A tryptophan on a helix of the target, Colicin from Pseudomonadota, lies among the nonpolar side chains and arginines that make up the site considered here. The sequence shown may be a single domain of the protein.

Target sequence: MKIPDWLLLALWRSMIGEVYSDIRAVAVSLSEERQLTIRYYLDREPTDFDWESLEVVATNLSAQIGTDKIAHVELECEFSDLPVGKLDFMDGVVYSRREYDMPQ

Starting minibinder, 87 residues: SIVYEIVRLANRGGEREAQKLVDYLRKQRDYEKLEFAVKLLVEQEAYFFLFIIIMKQGEDKAVEELMKLVSQGNSEEMVKLVMRVLN

Here is the predicted structure of the unmutated complex.
């Protein structure tokens, strides 16, 4: 995991109430130019709902974080049916849905 | 089992419902089931839901402690932290 703790906490605060069962994972990258990419991996094709959810997360984040830490936010939504171990988590995973049965 | 239901919900985007079940167990003072659920959540690395539990109790310093314990991989201390917050 390469993402700093301040970013992870800010993203978690921004994501309260925005995570739903179709989201397989939320991955991020933060460039040297302070460009943040937030990516939803979904278990079905994205709809306007998913893009709107991601926009809410970005808005919540920008309310917390100054432009001296994050200069620009790029949003990505995509469907993937790849095994979770094959997904590109970029600089780190913020949230991951568990994809097999729980132990008894 | 309510314990396994909490864990299933927390891992599948059902954090709001999982929190209601945690609140129910707290009201019933069923700390044995709560601790079992917390142990499973830590084992499953359900850190976002552990964060939500702590935030619900308004414990800002506990959030920072959680992050340190996650980075250290100290599962036993994570359970103790969350159970302290829930008590």
């Amino acid at each position: 995991m390469k993402i700093p703790d301040w970013l992870l906490l800010a993203l978690w605060r921004s994501m309260i109430g925005e995570v739903y069962s179709d989201i397989r994972a939320v991955a991020v990258s933060l460039s040297e130019e302070r460009q943040l990419t937030i990516r939803y991996y979904l278990d079905r094709e994205p709809t306007d709902f998913d893009w709107e959810s991601l926009e809410v997360v970005a808005t919540n984040l920008s309310a917390q974080i100054g432009t001296d830490k994050i200069a620009h936010v790029e949003l990505e939504c995509e469907f993937s049916d790849l095994p979770v171990g094959k997904l590109d988590f970029m600089d780190g995973v913020v949230y991951s849905r568990r994809e097999y049965d729980m132990p008894q | 089992s309510i314990v396994y239901e909490i864990v299933r919900l927390a891992n599948r985007g059902g954090e709001r419902e999982a929190q209601k079940l945690v609140d129910y167990l707290r009201k019933q003072r069923d700390y044995e089931k709560l601790e079992f659920a917390v142990k499973l959540l830590v084992e499953q690395e359900a850190y976002f839901f552990l964060f939500i539990i702590i935030m619900k109790q308004g414990e800002d310093k506990a959030v920072e402690e959680l992050m340190k314990l996650v980075s250290q991989g100290n599962s036993e201390e994570m359970v103790k932290l969350v159970m302290r917050v829930l008590n």

All structures here are computed, so every effect on binding is a prediction rather than a measurement. Each trial changes the binder and is compared with the reference, the best design up to that point. The starting design is the first reference.

Trial 1 combines R16I in helix 2 with F48V in helix 4, and predicted binding is greatly reduced. In the reference, Phe48 lies against the target's Trp12, Met15, Val19 and Tyr95, whereas Arg16 only grazes target Gly17. The variant cannot be placed reliably. Loss of the large ring is the likelier cause, although the changes are not separated.

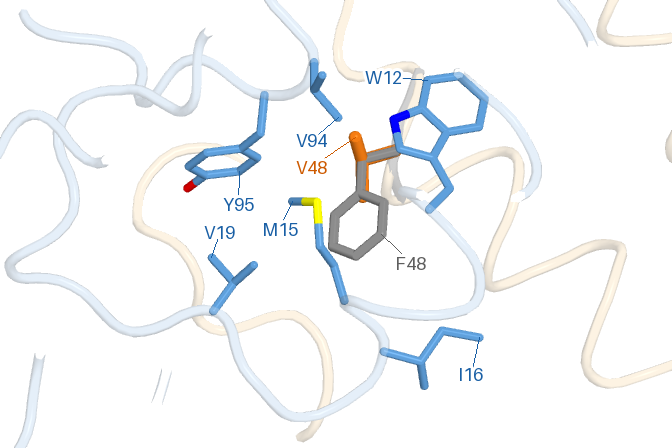
F48V laid onto the reference pose, with the old side chain gray, the new one orange and target residues, including Trp12, Met15, Val19 and Tyr95, blue. Only one of the repeated predictions is pictured each time, with dashes for its possible hydrogen bonds; the text goes by what most predictions agree on, which may be fewer bonds.

In trial 2, G13V, in the loop after helix 1, is expected to hurt severely. Gly13 makes a backbone hydrogen bond to target Tyr95, and with valine no dependable binding mode emerges. The loop may need glycine's small size or backbone freedom.

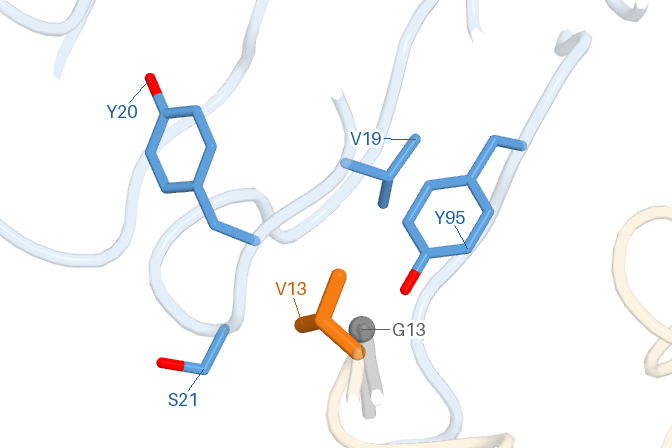
G13V near target Val19, Tyr20, Ser21 and Tyr95.

Trial 3 makes F51V in helix 4, and the modelled interface deteriorates sharply. Phe51 spans the target's Leu9, Trp12, Arg13 and Ile16. Valine probably cannot reach across this patch, and the variant's placement is uncertain.

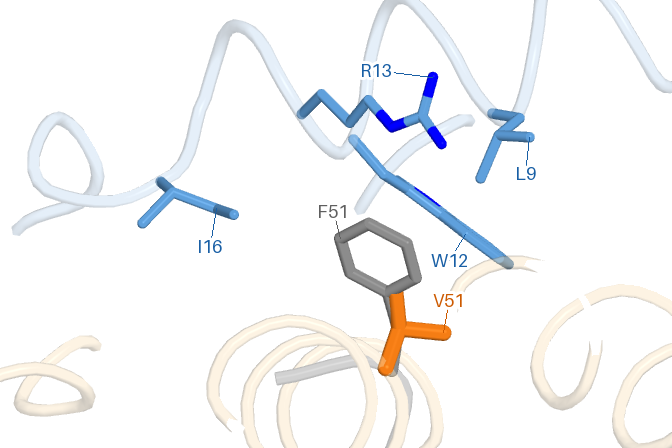
F51V with target Leu9, Trp12, Arg13 and Ile16.

Trial 4 pairs R12L in helix 1 with R16Q and is predicted to be damaging. Arg12 rests against target Arg97, despite their like charges, and hydrogen-bonds to the backbone of target Arg98. Leu12 only skims the surface, while Gln16 keeps the faint contact with target Gly17. The contacts lost at position 12 plausibly outweigh any relief of repulsion.

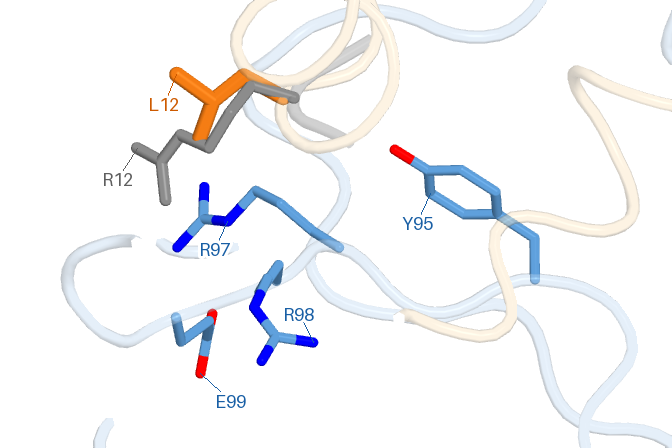
R12L beside target Tyr95, Arg97 and Arg98.

With N11Q in helix 1 and F48Y, trial 5 shows reduced predicted binding. Gln11 preserves both the packing and the backbone-to-backbone hydrogen bond with target Arg98. Tyr48 retains the ring's contacts and adds hydrogen bonds to the target backbone at Met15 and Ile16. These bonds may not repay the cost of stripping water from the hydroxyl.

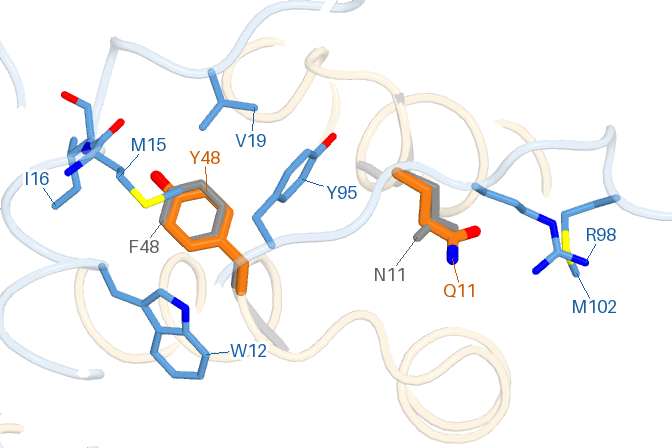
F48Y and N11Q with target Trp12, Met15, Ile16 and Arg98.

Trial 6 introduces N11T together with M67Q in helix 5, and the modelled interface deteriorates. Thr11 engages target Arg98 as asparagine does. Met67 touches the target's Leu8, Leu9 and Trp12; Gln67 keeps only Leu9 of these and turns to target Asp5, forming a hydrogen bond. Trading nonpolar packing for a polar contact probably accounts for the decline.

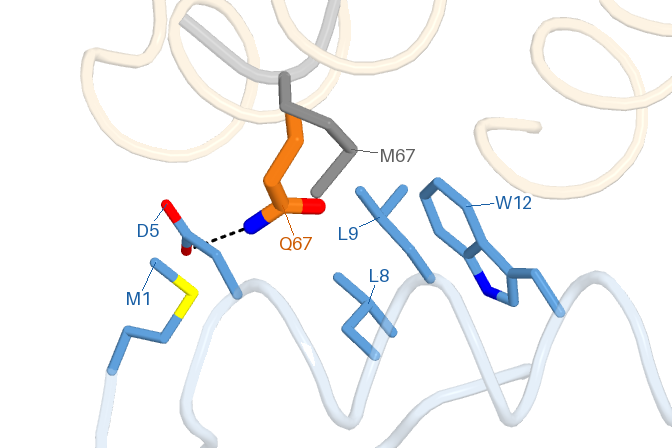
M67Q among target Asp5, Leu8, Leu9 and Trp12.

In trial 7, E15R in helix 2 accompanies F48Y, and the pair is predicted to be highly damaging. In the reference, Glu15 brushes target Val19 and Tyr95, both also contacted by Phe48. The variant has no trustworthy placement. Its steeper decline than in trial 5 suggests that arginine adds a penalty.

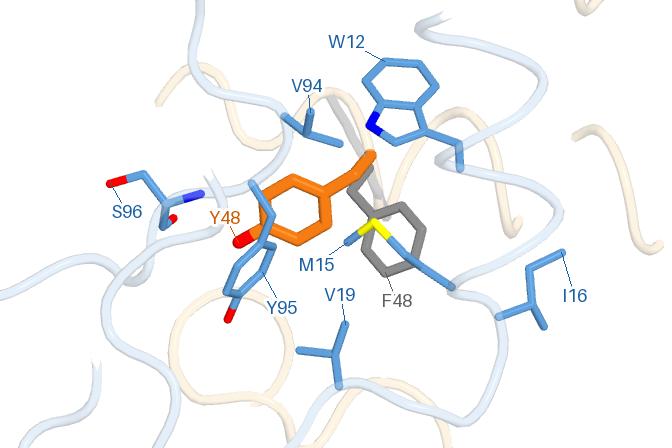
F48Y laid onto the reference pose, with target Trp12, Met15, Val19 and Tyr95.

Trial 8 couples E15R with Y4F in helix 1, and predicted binding is greatly reduced. Tyr4 makes no consistent contact with the target, and the variant again cannot be positioned with confidence. Suspicion falls on the shared Arg15, perhaps because it brings positive charge toward an arginine-rich site.

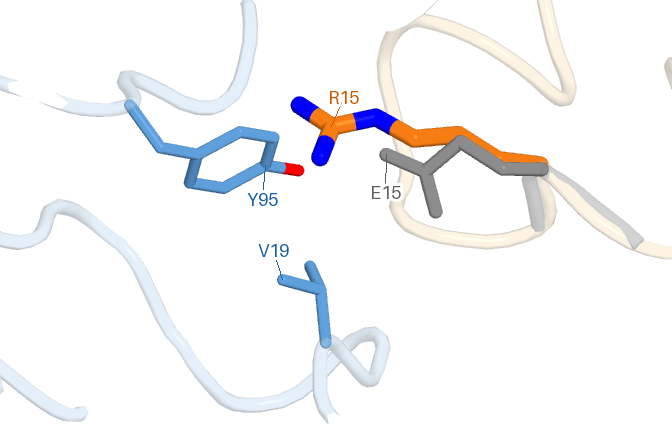
E15R laid onto the reference pose, near target Val19 and Tyr95.

Trial 9 makes M67V alone, and the modelled interface improves greatly. Val67 keeps methionine's contacts with target Leu8, Leu9 and Trp12 and adds target Asp5. Nearby, binder Leu66 now meets Trp12, and binder Ser71 hydrogen-bonds to Asp5. A compact nonpolar side chain may let helix 5 settle closer. M67V is carried forward in the new reference.

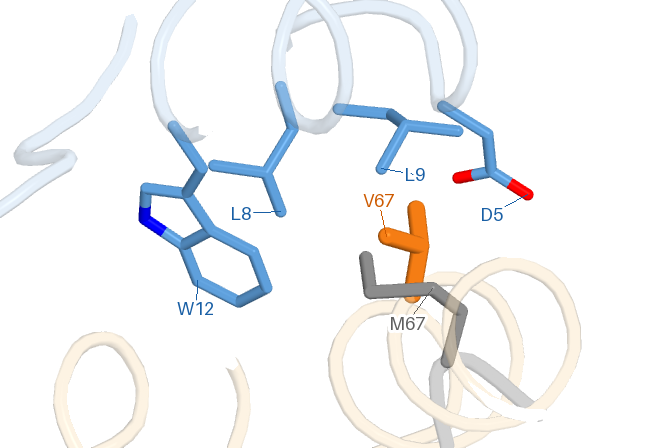
M67V among target Asp5, Leu8, Leu9 and Trp12.

In trial 10, R8A in helix 1 leaves predicted binding essentially unchanged. Neither side chain engages the target consistently. Binder Arg12 no longer holds its charge near target Arg97, but this brings no evident benefit, and the change is not kept.

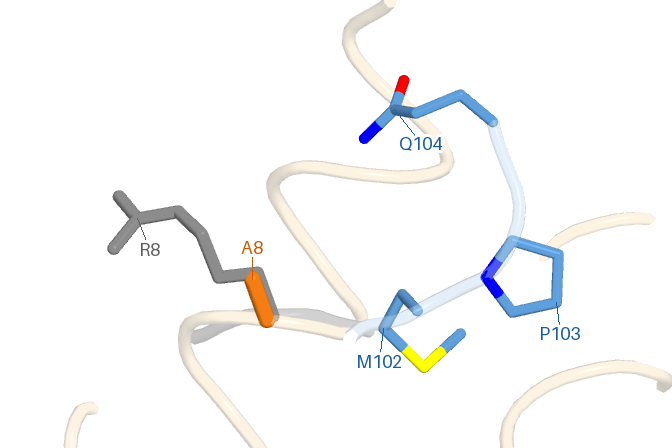
R8A with target Met102, Pro103 and Gln104.

Trial 11 joins Q44N in helix 3 to V63G in helix 5, a combination expected to help. Gln44 has packing and a backbone hydrogen bond with target Arg98, and Asn44 still hydrogen-bonds to that residue. Gly63 largely gives up valine's contact with target Leu9, but binder Glu64 now meets Leu9, while binder Phe48 and Met55 reach target Ile16. Smaller side chains may allow a closer fit, although neither change can be credited alone. Both enter the reference.

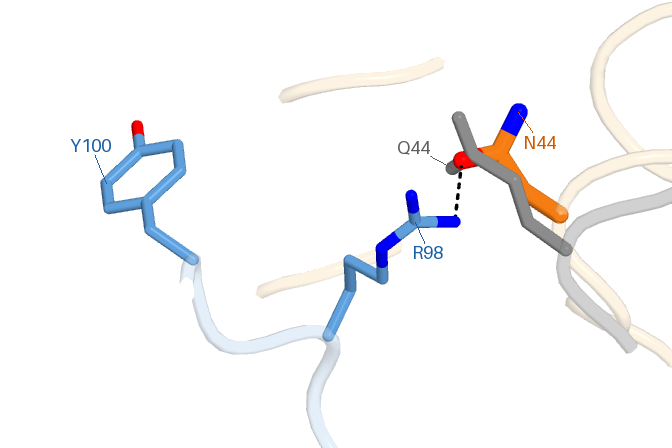
Q44N beside target Arg98 and Tyr100.

Under G13R and F51E in trial 12, the modelled interface deteriorates severely. Binder Arg13 lacks glycine's hydrogen bond to target Tyr95 and only grazes target Ser21. Glu51 keeps target Trp12 but abandons Leu9 and Ile16. It forms a salt bridge with the target's Arg13, while binder Glu64 loses its own. Both the charge in a nonpolar patch and the loss of glycine could contribute.

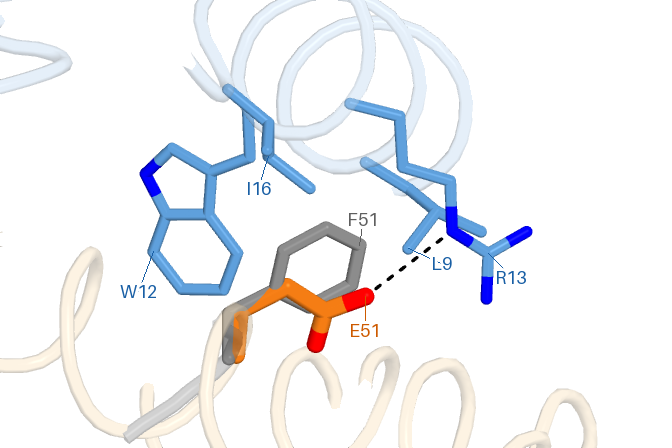
F51E with target Leu9, Trp12, Arg13 and Ile16.

Trial 13, E15S, is predicted to be tolerated, without a gain. Serine drops glutamate's faint contacts with target Val19 and Tyr95, and binder Asn44 picks up target Met102. Glutamate thus appears to contribute little here. The reference stays as it is.

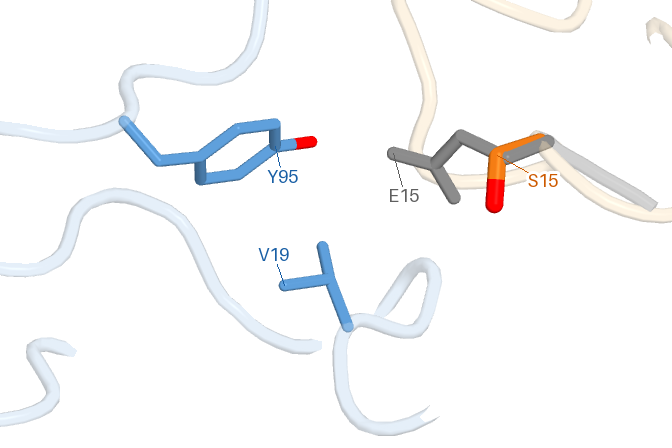
E15S near target Val19 and Tyr95.

Trial 14 places F48Y and M55E together in helix 4, and predicted binding is reduced. Tyr48 again bonds to the target backbone at Met15 and Ile16, but binder positions 48, 51 and 55 all lose their packing against Ile16. Glu55 gains a salt bridge to target Arg13 as binder Glu64 loses one. The variant seems to sacrifice nonpolar contact merely to exchange ion pairs.

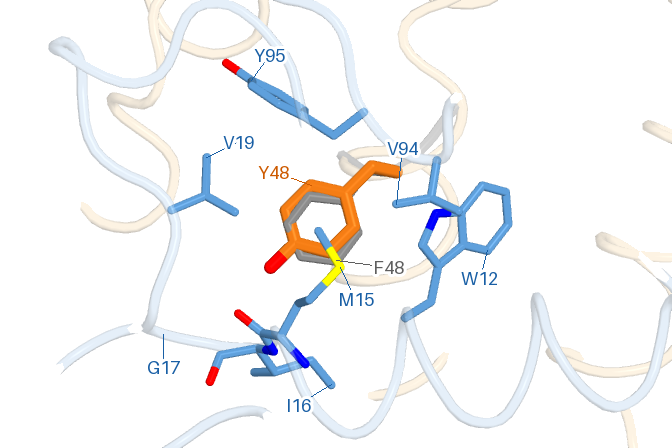
F48Y with target Trp12, Met15, Ile16, Val19 and Tyr95.

In trial 15, E15W and F48I are expected to hurt substantially. Trp15 makes fuller contact with target Val19 and Tyr95 than glutamate does. Ile48 holds the target's Trp12, Met15 and Tyr95 but loses Ile16 and Val19. Isoleucine's branching near the backbone or tryptophan's bulk may fit poorly; the trial cannot distinguish them.

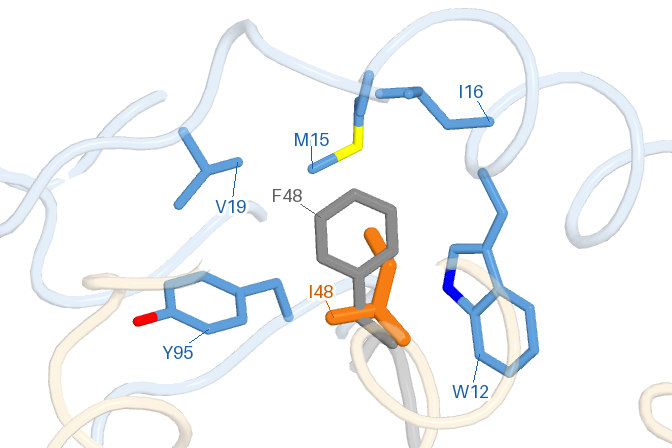
F48I with target Trp12, Met15, Ile16, Val19 and Tyr95.

Trial 16 makes V67H, which is predicted to be strongly damaging. His67 retains target Asp5, Leu8 and Leu9 but loses Trp12, and binder Arg12 parts from target Arg97. As with glutamine, a larger and more polar residue than valine seems ill suited to the space beside the tryptophan.

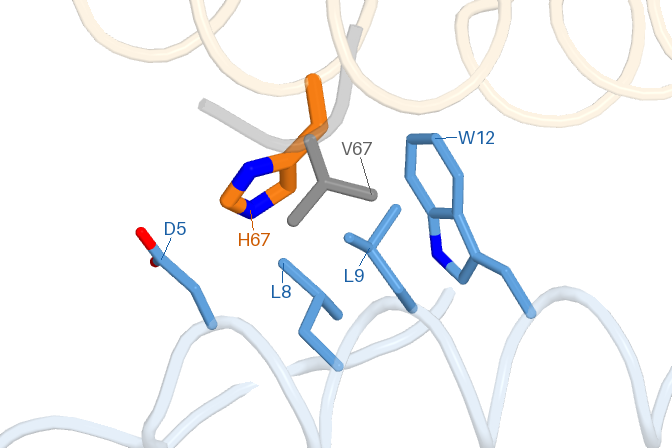
V67H among target Asp5, Leu8, Leu9 and Trp12.

With Y47K in helix 4, trial 17 leaves predicted binding about unchanged. Lysine lies against target Trp12 as tyrosine does, presumably through its aliphatic stem. The hydrogen bond from binder Gly13 to target Tyr95 disappears at no apparent cost. The change is not adopted.

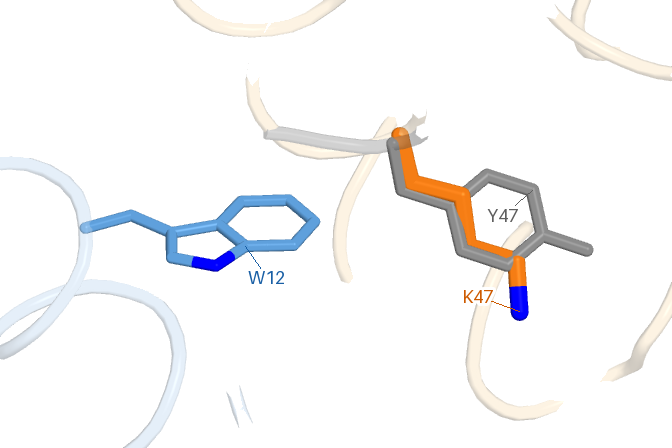
Y47K beside target Trp12.

Trial 18 combines G14E, in the loop before helix 2, with E15H, and predicted binding is improved. Glu14 lightly touches target Ser21, where glycine has no regular contact. His15 rests against target Val19 and Tyr95, which Glu15 only brushes. Binder Arg12 leaves target Arg97, and binder Gly13 loses its bond to Tyr95. Packing by the modest ring plausibly explains the gain, though it is not isolated. Both changes are carried forward.

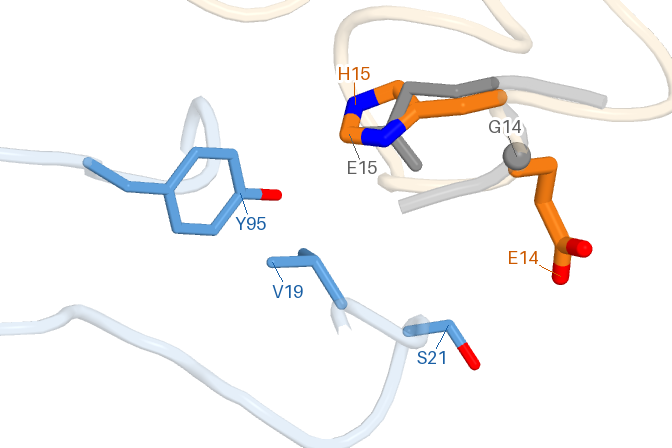
E15H and G14E with target Val19, Ser21 and Tyr95.

In trial 19, F48L with F51Y is predicted to be tolerated, but offers no advantage and is not kept. Tyr51 preserves all of phenylalanine's contacts. Leu48 loses target Ile16 and Val19, and binder His15 loses target Tyr95. Leu48 touches the same residues as Ile48 in trial 15, so those contacts do not explain the different outcomes.

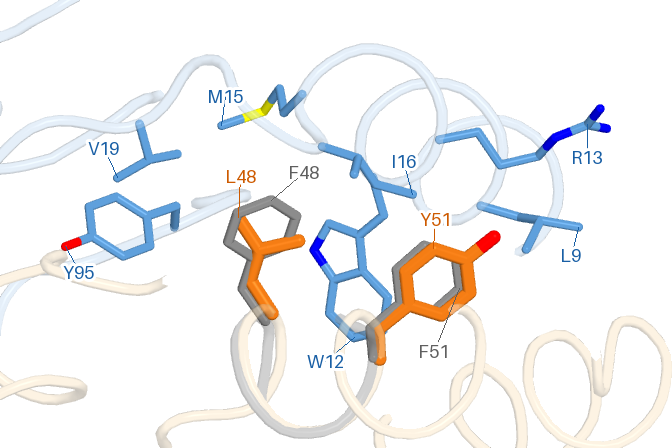
F48L and F51Y with target Leu9, Trp12, Arg13, Met15, Ile16, Val19 and Tyr95.

The best design overall is that of trial 18, carrying G14E, E15H, Q44N, V63G and M67V. Its predicted binding is greatly improved over the start, and its interface is modelled with confidence.

Final sequence: SIVYEIVRLANRGEHREAQKLVDYLRKQRDYEKLEFAVKLLVENEAYFFLFIIIMKQGEDKAGEELVKLVSQGNSEEMVKLVMRVLN

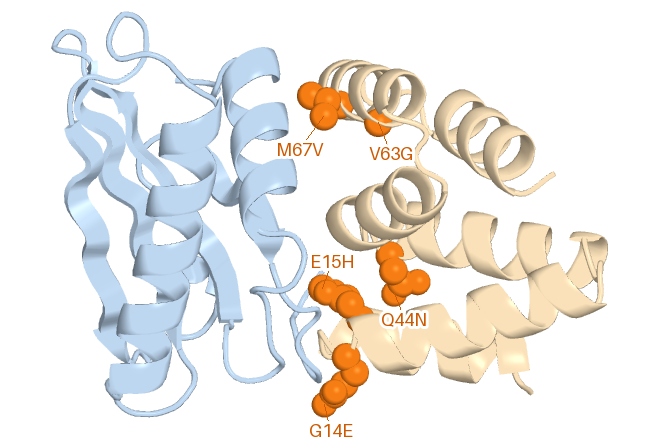
The final complex, with the target pale blue, the binder pale orange and side chains that differ from the start as orange spheres.

The predictions favor a binder that covers the target's Trp12 and neighboring Leu8, Leu9, Met15 and Ile16 with nonpolar side chains. Binder Phe48, Phe51 and Val67 carry this interface, supported by Met55 and Leu66, with the clearest evidence for compact valine at 67. Leu48 with Tyr51 is an acceptable alternative, and position 47 accepts lysine. The smaller Asn44 and Gly63 are favored as a pair, as are Glu14 and His15, the latter lying against target Val19 and Tyr95. Polar contacts line the rim: binder Asn11 and Asn44 bond to target Arg98, Asp60 and Glu64 pair with target Arg13, and Ser71 bonds to target Asp5.

The models disfavor replacing binder Gly13, placing valine at 51 or placing histidine at 67. On the less direct evidence of paired changes, they also disfavor leucine at 12, arginine at 15, valine, isoleucine or tyrosine at 48, glutamate at 51 or 55, and glutamine at 67. Variants that gain a hydrogen bond or salt bridge at the expense of the central nonpolar packing are consistently predicted to bind less well.